The target is a WXG100 family type VII secretion target from Ilumatobacter, with the sequence: MSGTHAVTPDELASLGGTLKAQIEAVNTIITSVDNPLGSIAWTGPAKEKFTQEWSGNFKSALVKLNEAFEVAGTDCERRAEGARIALG

The starting binder is a nanobody, numbered sequentially rather than by an antibody scheme: EVQLVESGGGLVQPGGSLRLSCAASGRTSLLKDMAWFRQAPGQEREFVAGIRLSDGSTLYADSVRGRFTNSRDNSKNTLYLQMNSLRAEDTAVYYCAADIVSGPPIGTGDIFYYYWGQGTLVTVSS

All structures and outcomes described here come from computation, and none has been measured in the laboratory.

The first trial changes the binder by S29G in CDR1 and Y115I in CDR3. S29 only grazes target E70, whereas Y115 rests on target V63 and hydrogen-bonds to E67. Predicted affinity falls sharply, and the variant cannot be placed on the target with confidence. Isoleucine has neither the ring nor the hydrogen-bond donor of tyrosine, which is a likely cause, although glycine may also loosen CDR1. The starting design is retained.

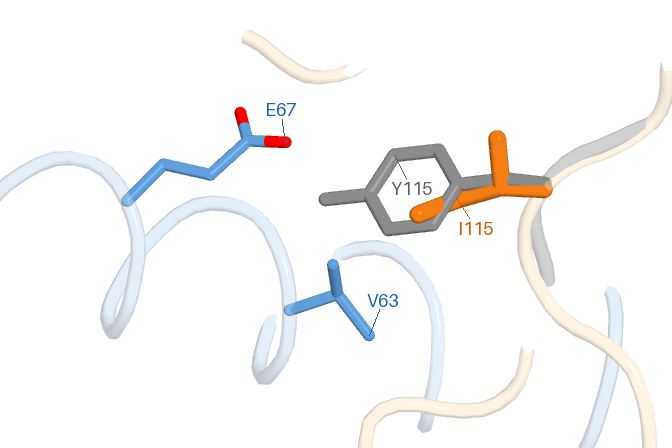
Y115I is laid onto the earlier design's pose beside target V63 and E67, with the old side chain gray, the new one orange and target residues blue. Only one of the repeated predictions is pictured each time, with dashes for its possible hydrogen bonds; a bond that most other predictions lack is treated as absent in the text.

The second trial pairs L30G with Y115D. Binder L30 lies against target I23, E67 and E70, sharing E67 with the tyrosine. The result is a large fall in predicted affinity, with no reliable binding arrangement. Glycine removes the leucine's packing surface, and aspartate would bring a negative charge toward target E67, so either change could be responsible.

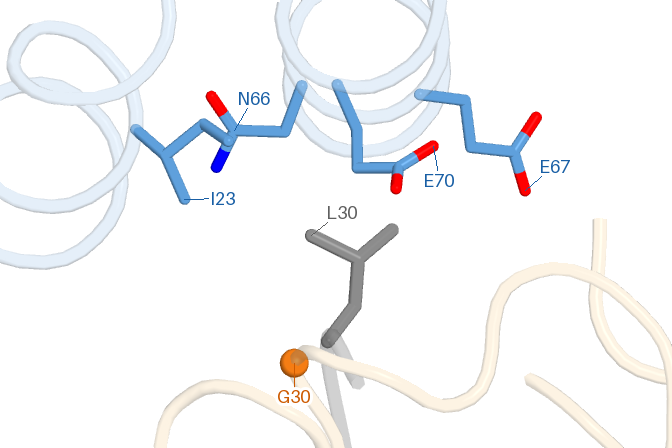
L30G is laid onto the earlier design's pose among target I23, N66, E67 and E70.

In the third trial, CDR3 receives V101R and G103S. V101 nestles among target N27, I30 and T31, while G103 makes only a faint contact with target N35. Predicted affinity falls far below that of the starting design. The complex is too uncertain to show new contacts, but a long, charged arginine plausibly fits poorly where a compact valine sits against a helix.

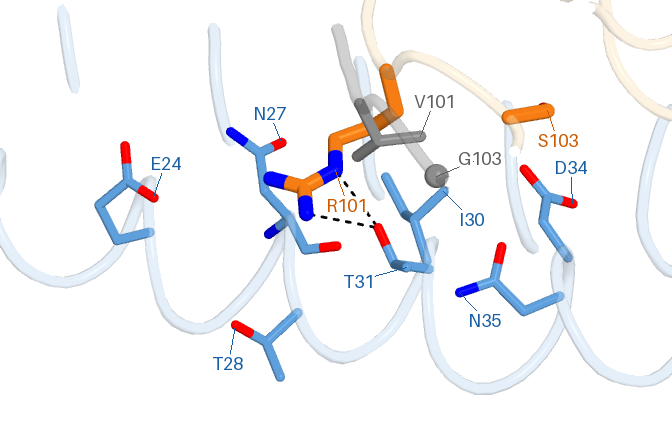
V101R and G103S are shown with target residues including N27, I30, T31 and N35.

The fourth trial combines L30S, at the leucine touching target I23, E67 and E70, with Y114F. Binder Y114 lies over target S60 and V63 and forms a hydrogen bond with the serine. Predicted affinity falls steeply, and no dependable pose emerges. Serine offers less nonpolar surface than leucine and phenylalanine lacks the tyrosine hydroxyl, two possible losses that this trial cannot separate.

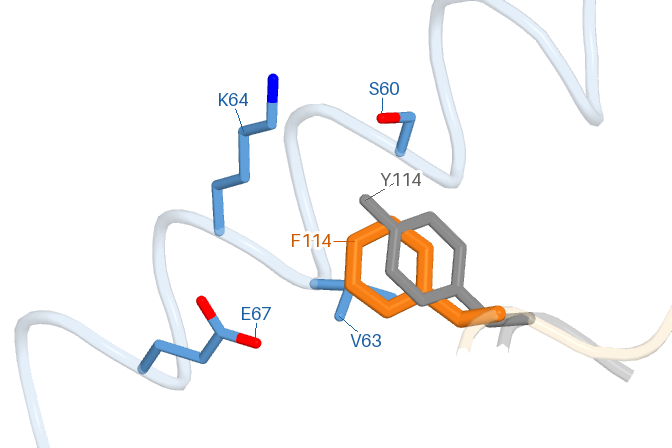
Y114F appears beside target S60, V63, K64 and E67.

The fifth trial introduces S29A and P104Q at the edge of the interface. Binder S29 brushes target E70, and P104 has no consistent partner. Predicted affinity rises, making this the best design so far, and both changes are carried forward. A29 still only brushes target E70, while Q104 now lightly touches target N35. Such marginal contacts do not explain the gain; an effect on the shape of either loop is possible.

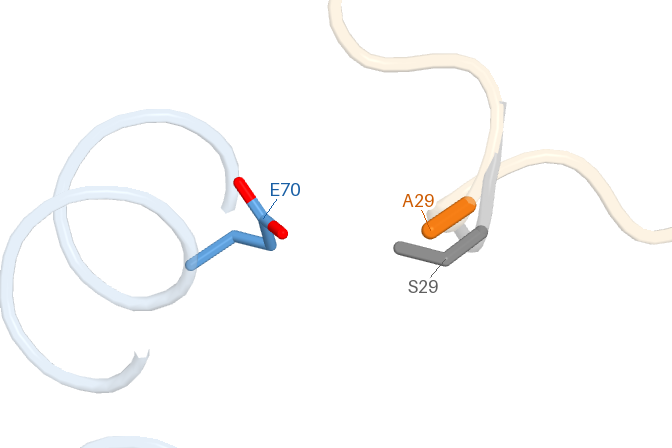
S29A is shown next to target E70.

Built on this design, the sixth trial makes V101I and Y114L. The valine contacts target N27, I30 and T31, and the tyrosine contacts target S60 and V63. A large fall in predicted affinity follows, leaving the binder's position unresolved. Leucine cannot reproduce the tyrosine's side-chain hydrogen bonding or flat surface, and even the one extra carbon of isoleucine might crowd the valine's site.

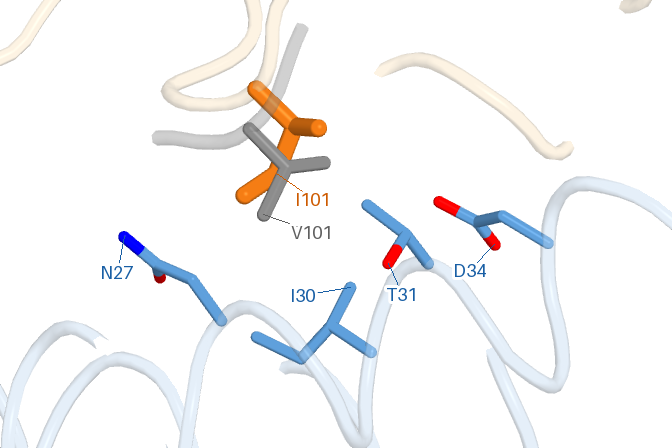
V101I is shown among target N27, I30, T31 and D34.

The seventh trial replaces two aromatic residues of CDR3 through F112T and Y114I. F112 lies against target D34 and G38, and Y114 against target S60 and V63. Predicted affinity falls heavily, and the model offers no trustworthy complex. A glycine in a helix, such as target G38, leaves a shallow surface that a ring can cover. The short, branched replacements probably reach neither patch as well as the rings do.

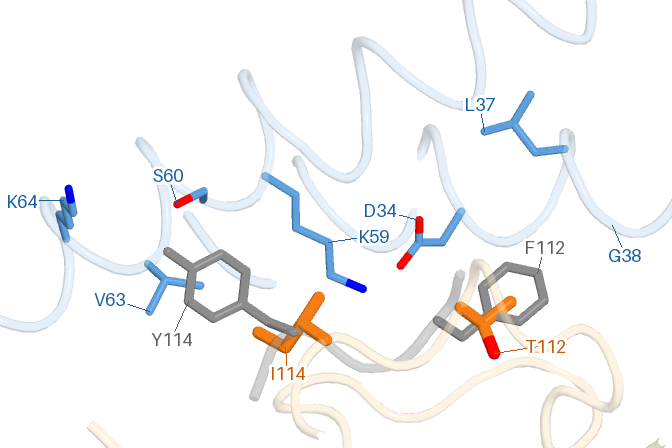
F112T and Y114I are shown with target residues including D34, G38, S60 and V63.

F112D and Y115R make up the eighth trial, altering the ring on target D34 and G38 and the ring on target V63 and E67. Relative to the best design so far, predicted affinity falls a long way, and new contacts cannot be assigned. Aspartate may be repelled by target D34. Arginine could in principle pair with target E67, but any such benefit fails to rescue the combination.

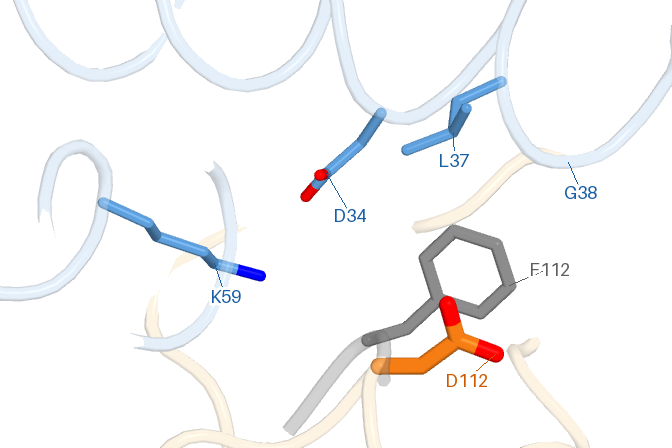
F112D appears beside target D34, L37, G38 and K59.

The ninth trial couples F112D with A29N, so that the change facing target D34 and G38 accompanies one at a residue that scarcely reaches target E70. Predicted affinity again falls sharply, without a settled pose. Because binder position 29 is peripheral, putting an acid in place of a ring near target D34 is the likelier cause, though the asparagine cannot be excluded.

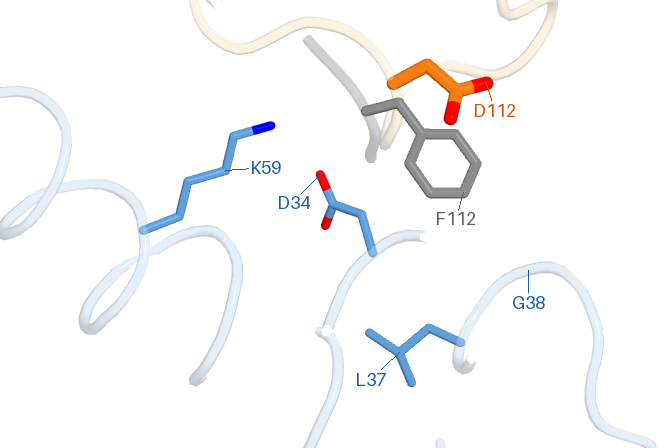
Target D34, L37, G38 and K59 are drawn around F112D.

The tenth trial applies I100T and F112G. Binder I100 packs against target I30, V63 and N66, and its backbone hydrogen-bonds to target N27; F112 covers target D34 and G38. The pair produces a steep fall in predicted affinity and no credible placement. Threonine keeps the backbone groups but is smaller and more polar, while glycine removes the ring entirely, so packing probably suffers at both sites.

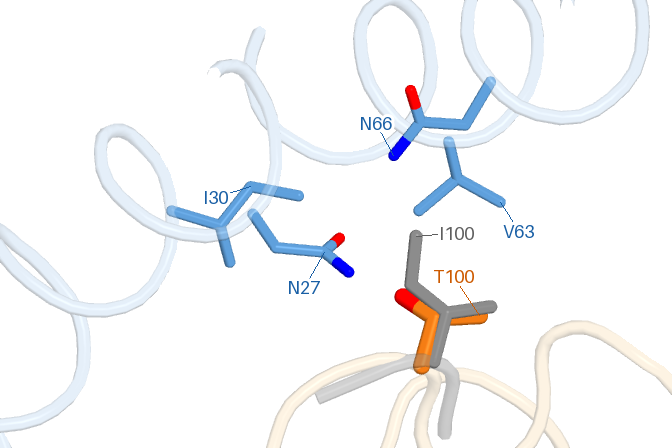
I100T is shown among target N27, I30, V63 and N66.

In the eleventh trial, L30I alters the binder residue on target I23, E67 and E70, and F112Y alters the one on target D34 and G38. Although both changes are conservative, predicted affinity falls greatly, and the binding geometry becomes uncertain. This suggests that at least one site is sensitive to exact shape, whether to a relocated branch or to an added hydroxyl.

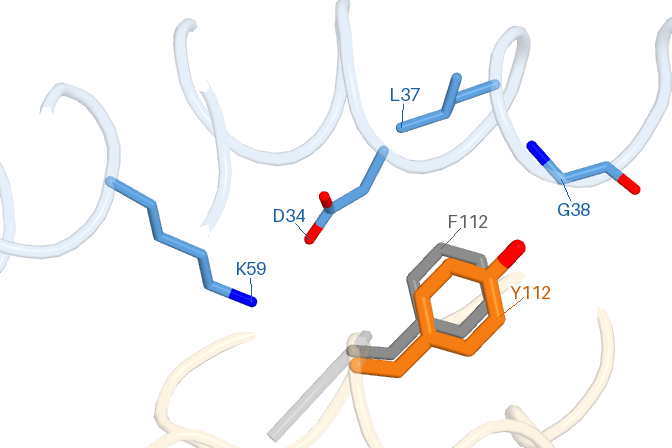
F112Y appears with target D34, L37, G38 and K59.

The twelfth trial tests L30H with I100E. The leucine meets target I23, E67 and E70, and the isoleucine side chain meets target I30, V63 and N66. Predicted affinity falls by a wide margin, with no clear pose to inspect. Burying glutamate against nonpolar residues would be costly, and histidine may be a poor match for the space that leucine fills.

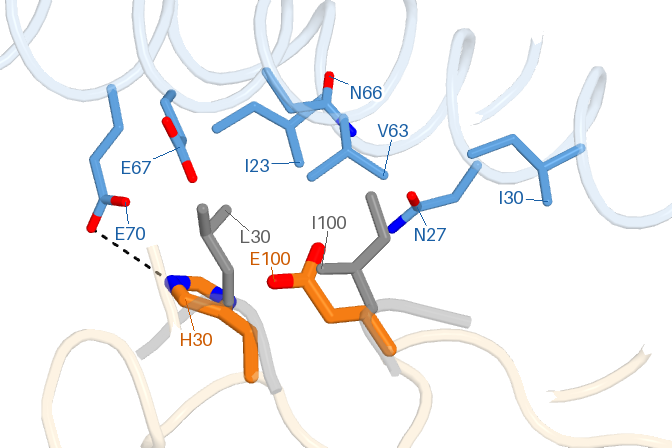
L30H and I100E are shown with target residues including I23, I30, V63, N66, E67 and E70.

The thirteenth trial returns to V101I, beside target N27, I30 and T31, now with Y114R at the contact with target S60 and V63. There is a large fall in predicted affinity, and the complex is poorly defined. Flexible, charged arginine may not substitute for the tyrosine ring. However, both trials containing V101I also change Y114, so the effect of the isoleucine remains unknown.

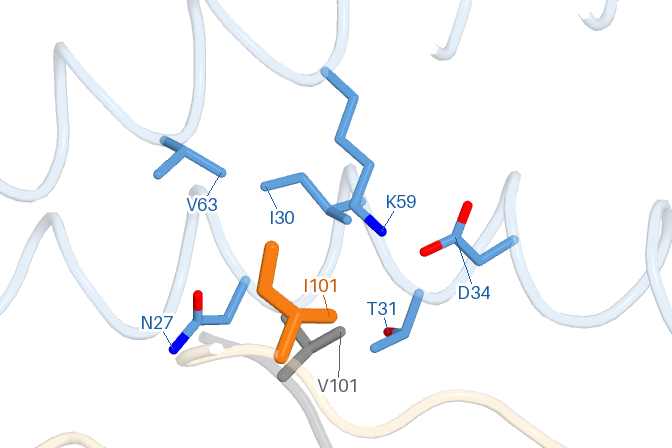
V101I is drawn with target N27, I30, T31, D34, K59 and V63.

The fourteenth trial brings together D33N and Y114H. Binder D33, in CDR1, has no persistent target contact, while Y114 touches target V63 and hydrogen-bonds to S60. Predicted affinity falls severely, and no convincing arrangement is found. The smaller histidine ring may be unable to make both contacts, although neutralizing D33 could also act indirectly through the binder's own structure.

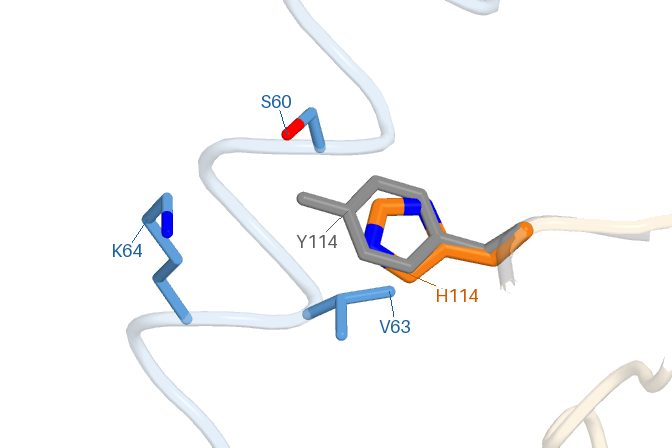
Y114H appears beside target S60, V63 and K64.

The fifteenth trial makes R27L and Y115W. Binder R27 forms a salt bridge with target E70 and leans on V71, while Y115 engages target V63 and E67. Predicted affinity rises strongly, and both changes join A29 and Q104 in the best design so far. L27 gives up the salt bridge and lies against target E67 and V71, and W115 keeps both the packing on target V63 and the hydrogen bond to E67. Elsewhere, binder E1 loses its backbone hydrogen bond to target E67, and binder I100 loses its packing against target I30. Leucine may suit the surface around target V71, and tryptophan offers a broader ring that can still donate a hydrogen bond, but neither change can be credited alone.

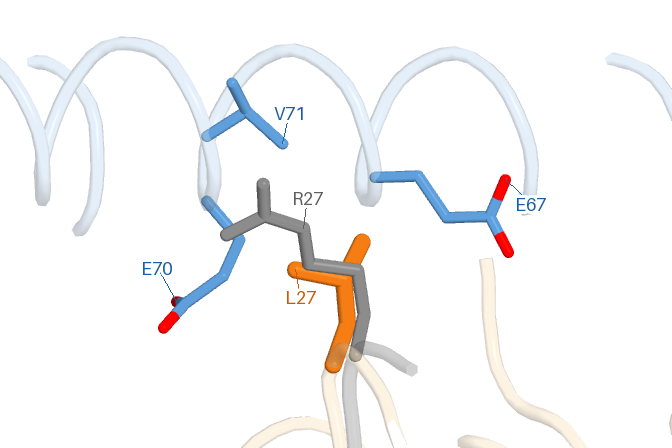
R27L is shown with target E67, E70 and V71.

From this design, the sixteenth trial introduces L30N and I100T. L30 still contacts target I23, E67 and E70, and the I100 side chain now rests on target V63 and N66. Predicted affinity falls steeply, and the binder has no reliable placement. Both changes exchange a hydrophobic side chain for a more polar one, which probably weakens packing at one or both sites.

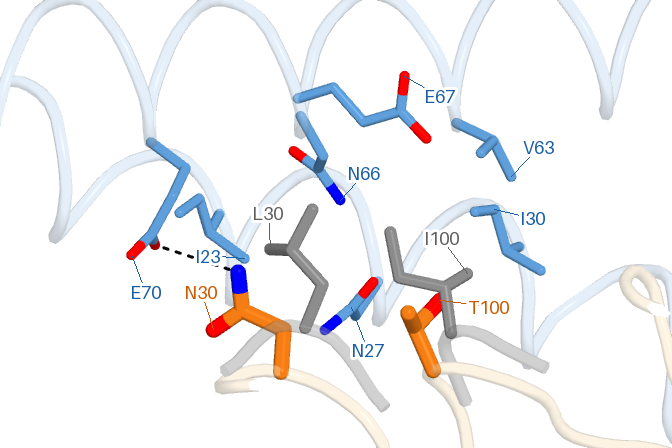
L30N and I100T are drawn with target residues including I23, V63, N66, E67 and E70.

The seventeenth trial lengthens two binder side chains through D99E and V101L. D99 forms a salt bridge with target K59 while lying near the like-charged D34, and V101 sits on target N27, I30 and T31. Predicted affinity falls far below the best design so far. With no firm pose, the cause is conjectural: glutamate might upset the balance between attraction and repulsion, or leucine might overfill the valine's site.

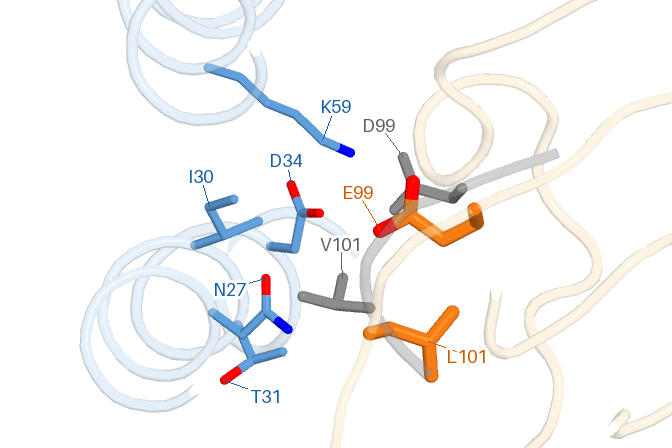
D99E and V101L appear with target N27, I30, T31, D34 and K59.

The eighteenth trial joins L30N, facing target I23, E67 and E70, to Y114F, facing target S60 and V63. A large fall in predicted affinity results, and the new contacts are indeterminate. As in the fourth trial, a polar replacement for leucine accompanies removal of the tyrosine hydroxyl, so lost packing, a lost hydrogen bond or both may be responsible.

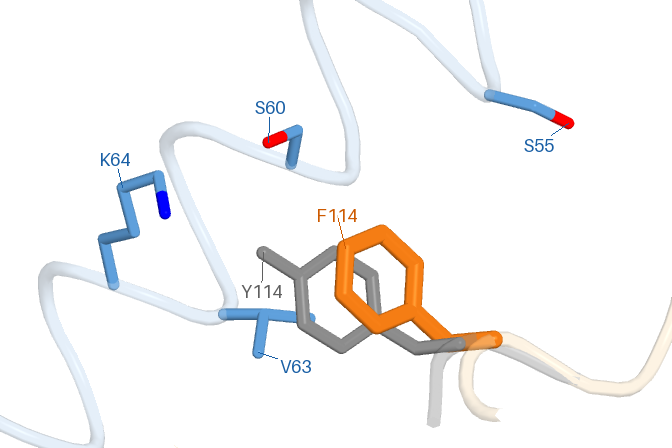
Y114F is shown with target S55, S60, V63 and K64.

The best design overall comes from the fifteenth trial and carries R27L, S29A, P104Q and Y115W. Its predicted affinity is far above that of the start, and its interface is modelled with moderate confidence. Its sequence is: EVQLVESGGGLVQPGGSLRLSCAASGLTALLKDMAWFRQAPGQEREFVAGIRLSDGSTLYADSVRGRFTNSRDNSKNTLYLQMNSLRAEDTAVYYCAADIVSGQPIGTGDIFYYWWGQGTLVTVSS

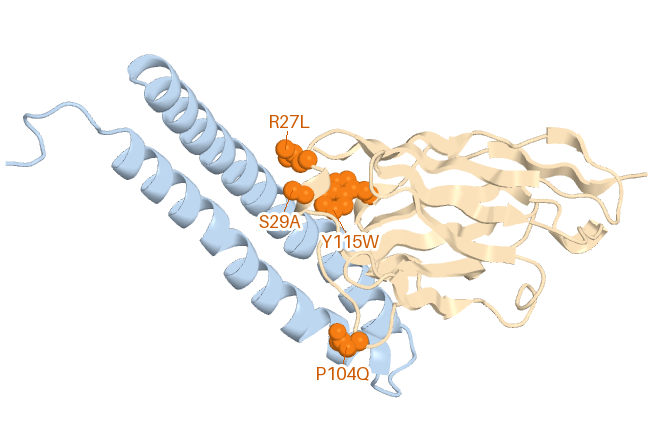
The whole final complex shows the target in pale blue, the binder in pale orange and the side chains that differ from the start as orange spheres.

The predictions favor a binder that covers this helical surface with closely fitted hydrophobic and aromatic side chains. In CDR1, L27 lies on target E67 and V71, and L30 on target I23, E67 and E70. In CDR3, I100 and V101 supply compact aliphatic packing around target N27, I30, T31, V63 and N66, while I111 meets target L37 and T51, and F112 covers target D34 and G38. Rings that can also hydrogen-bond are favored at binder positions 114 and 115, where tyrosine and tryptophan share target V63 and bond to S60 and E67, respectively. Binder K32 and D99 add salt bridges to target E24 and K59.

The predictions argue against small, polar or charged replacements at binder positions 30, 100 and 112, against losing the rings at 114 and 115, and against enlarging 99 and 101, although each of these judgments rests on paired changes. Even conservative pairs fare poorly in this core, and the predicted gains come from designs that preserve its main contacts while changing the residues around it.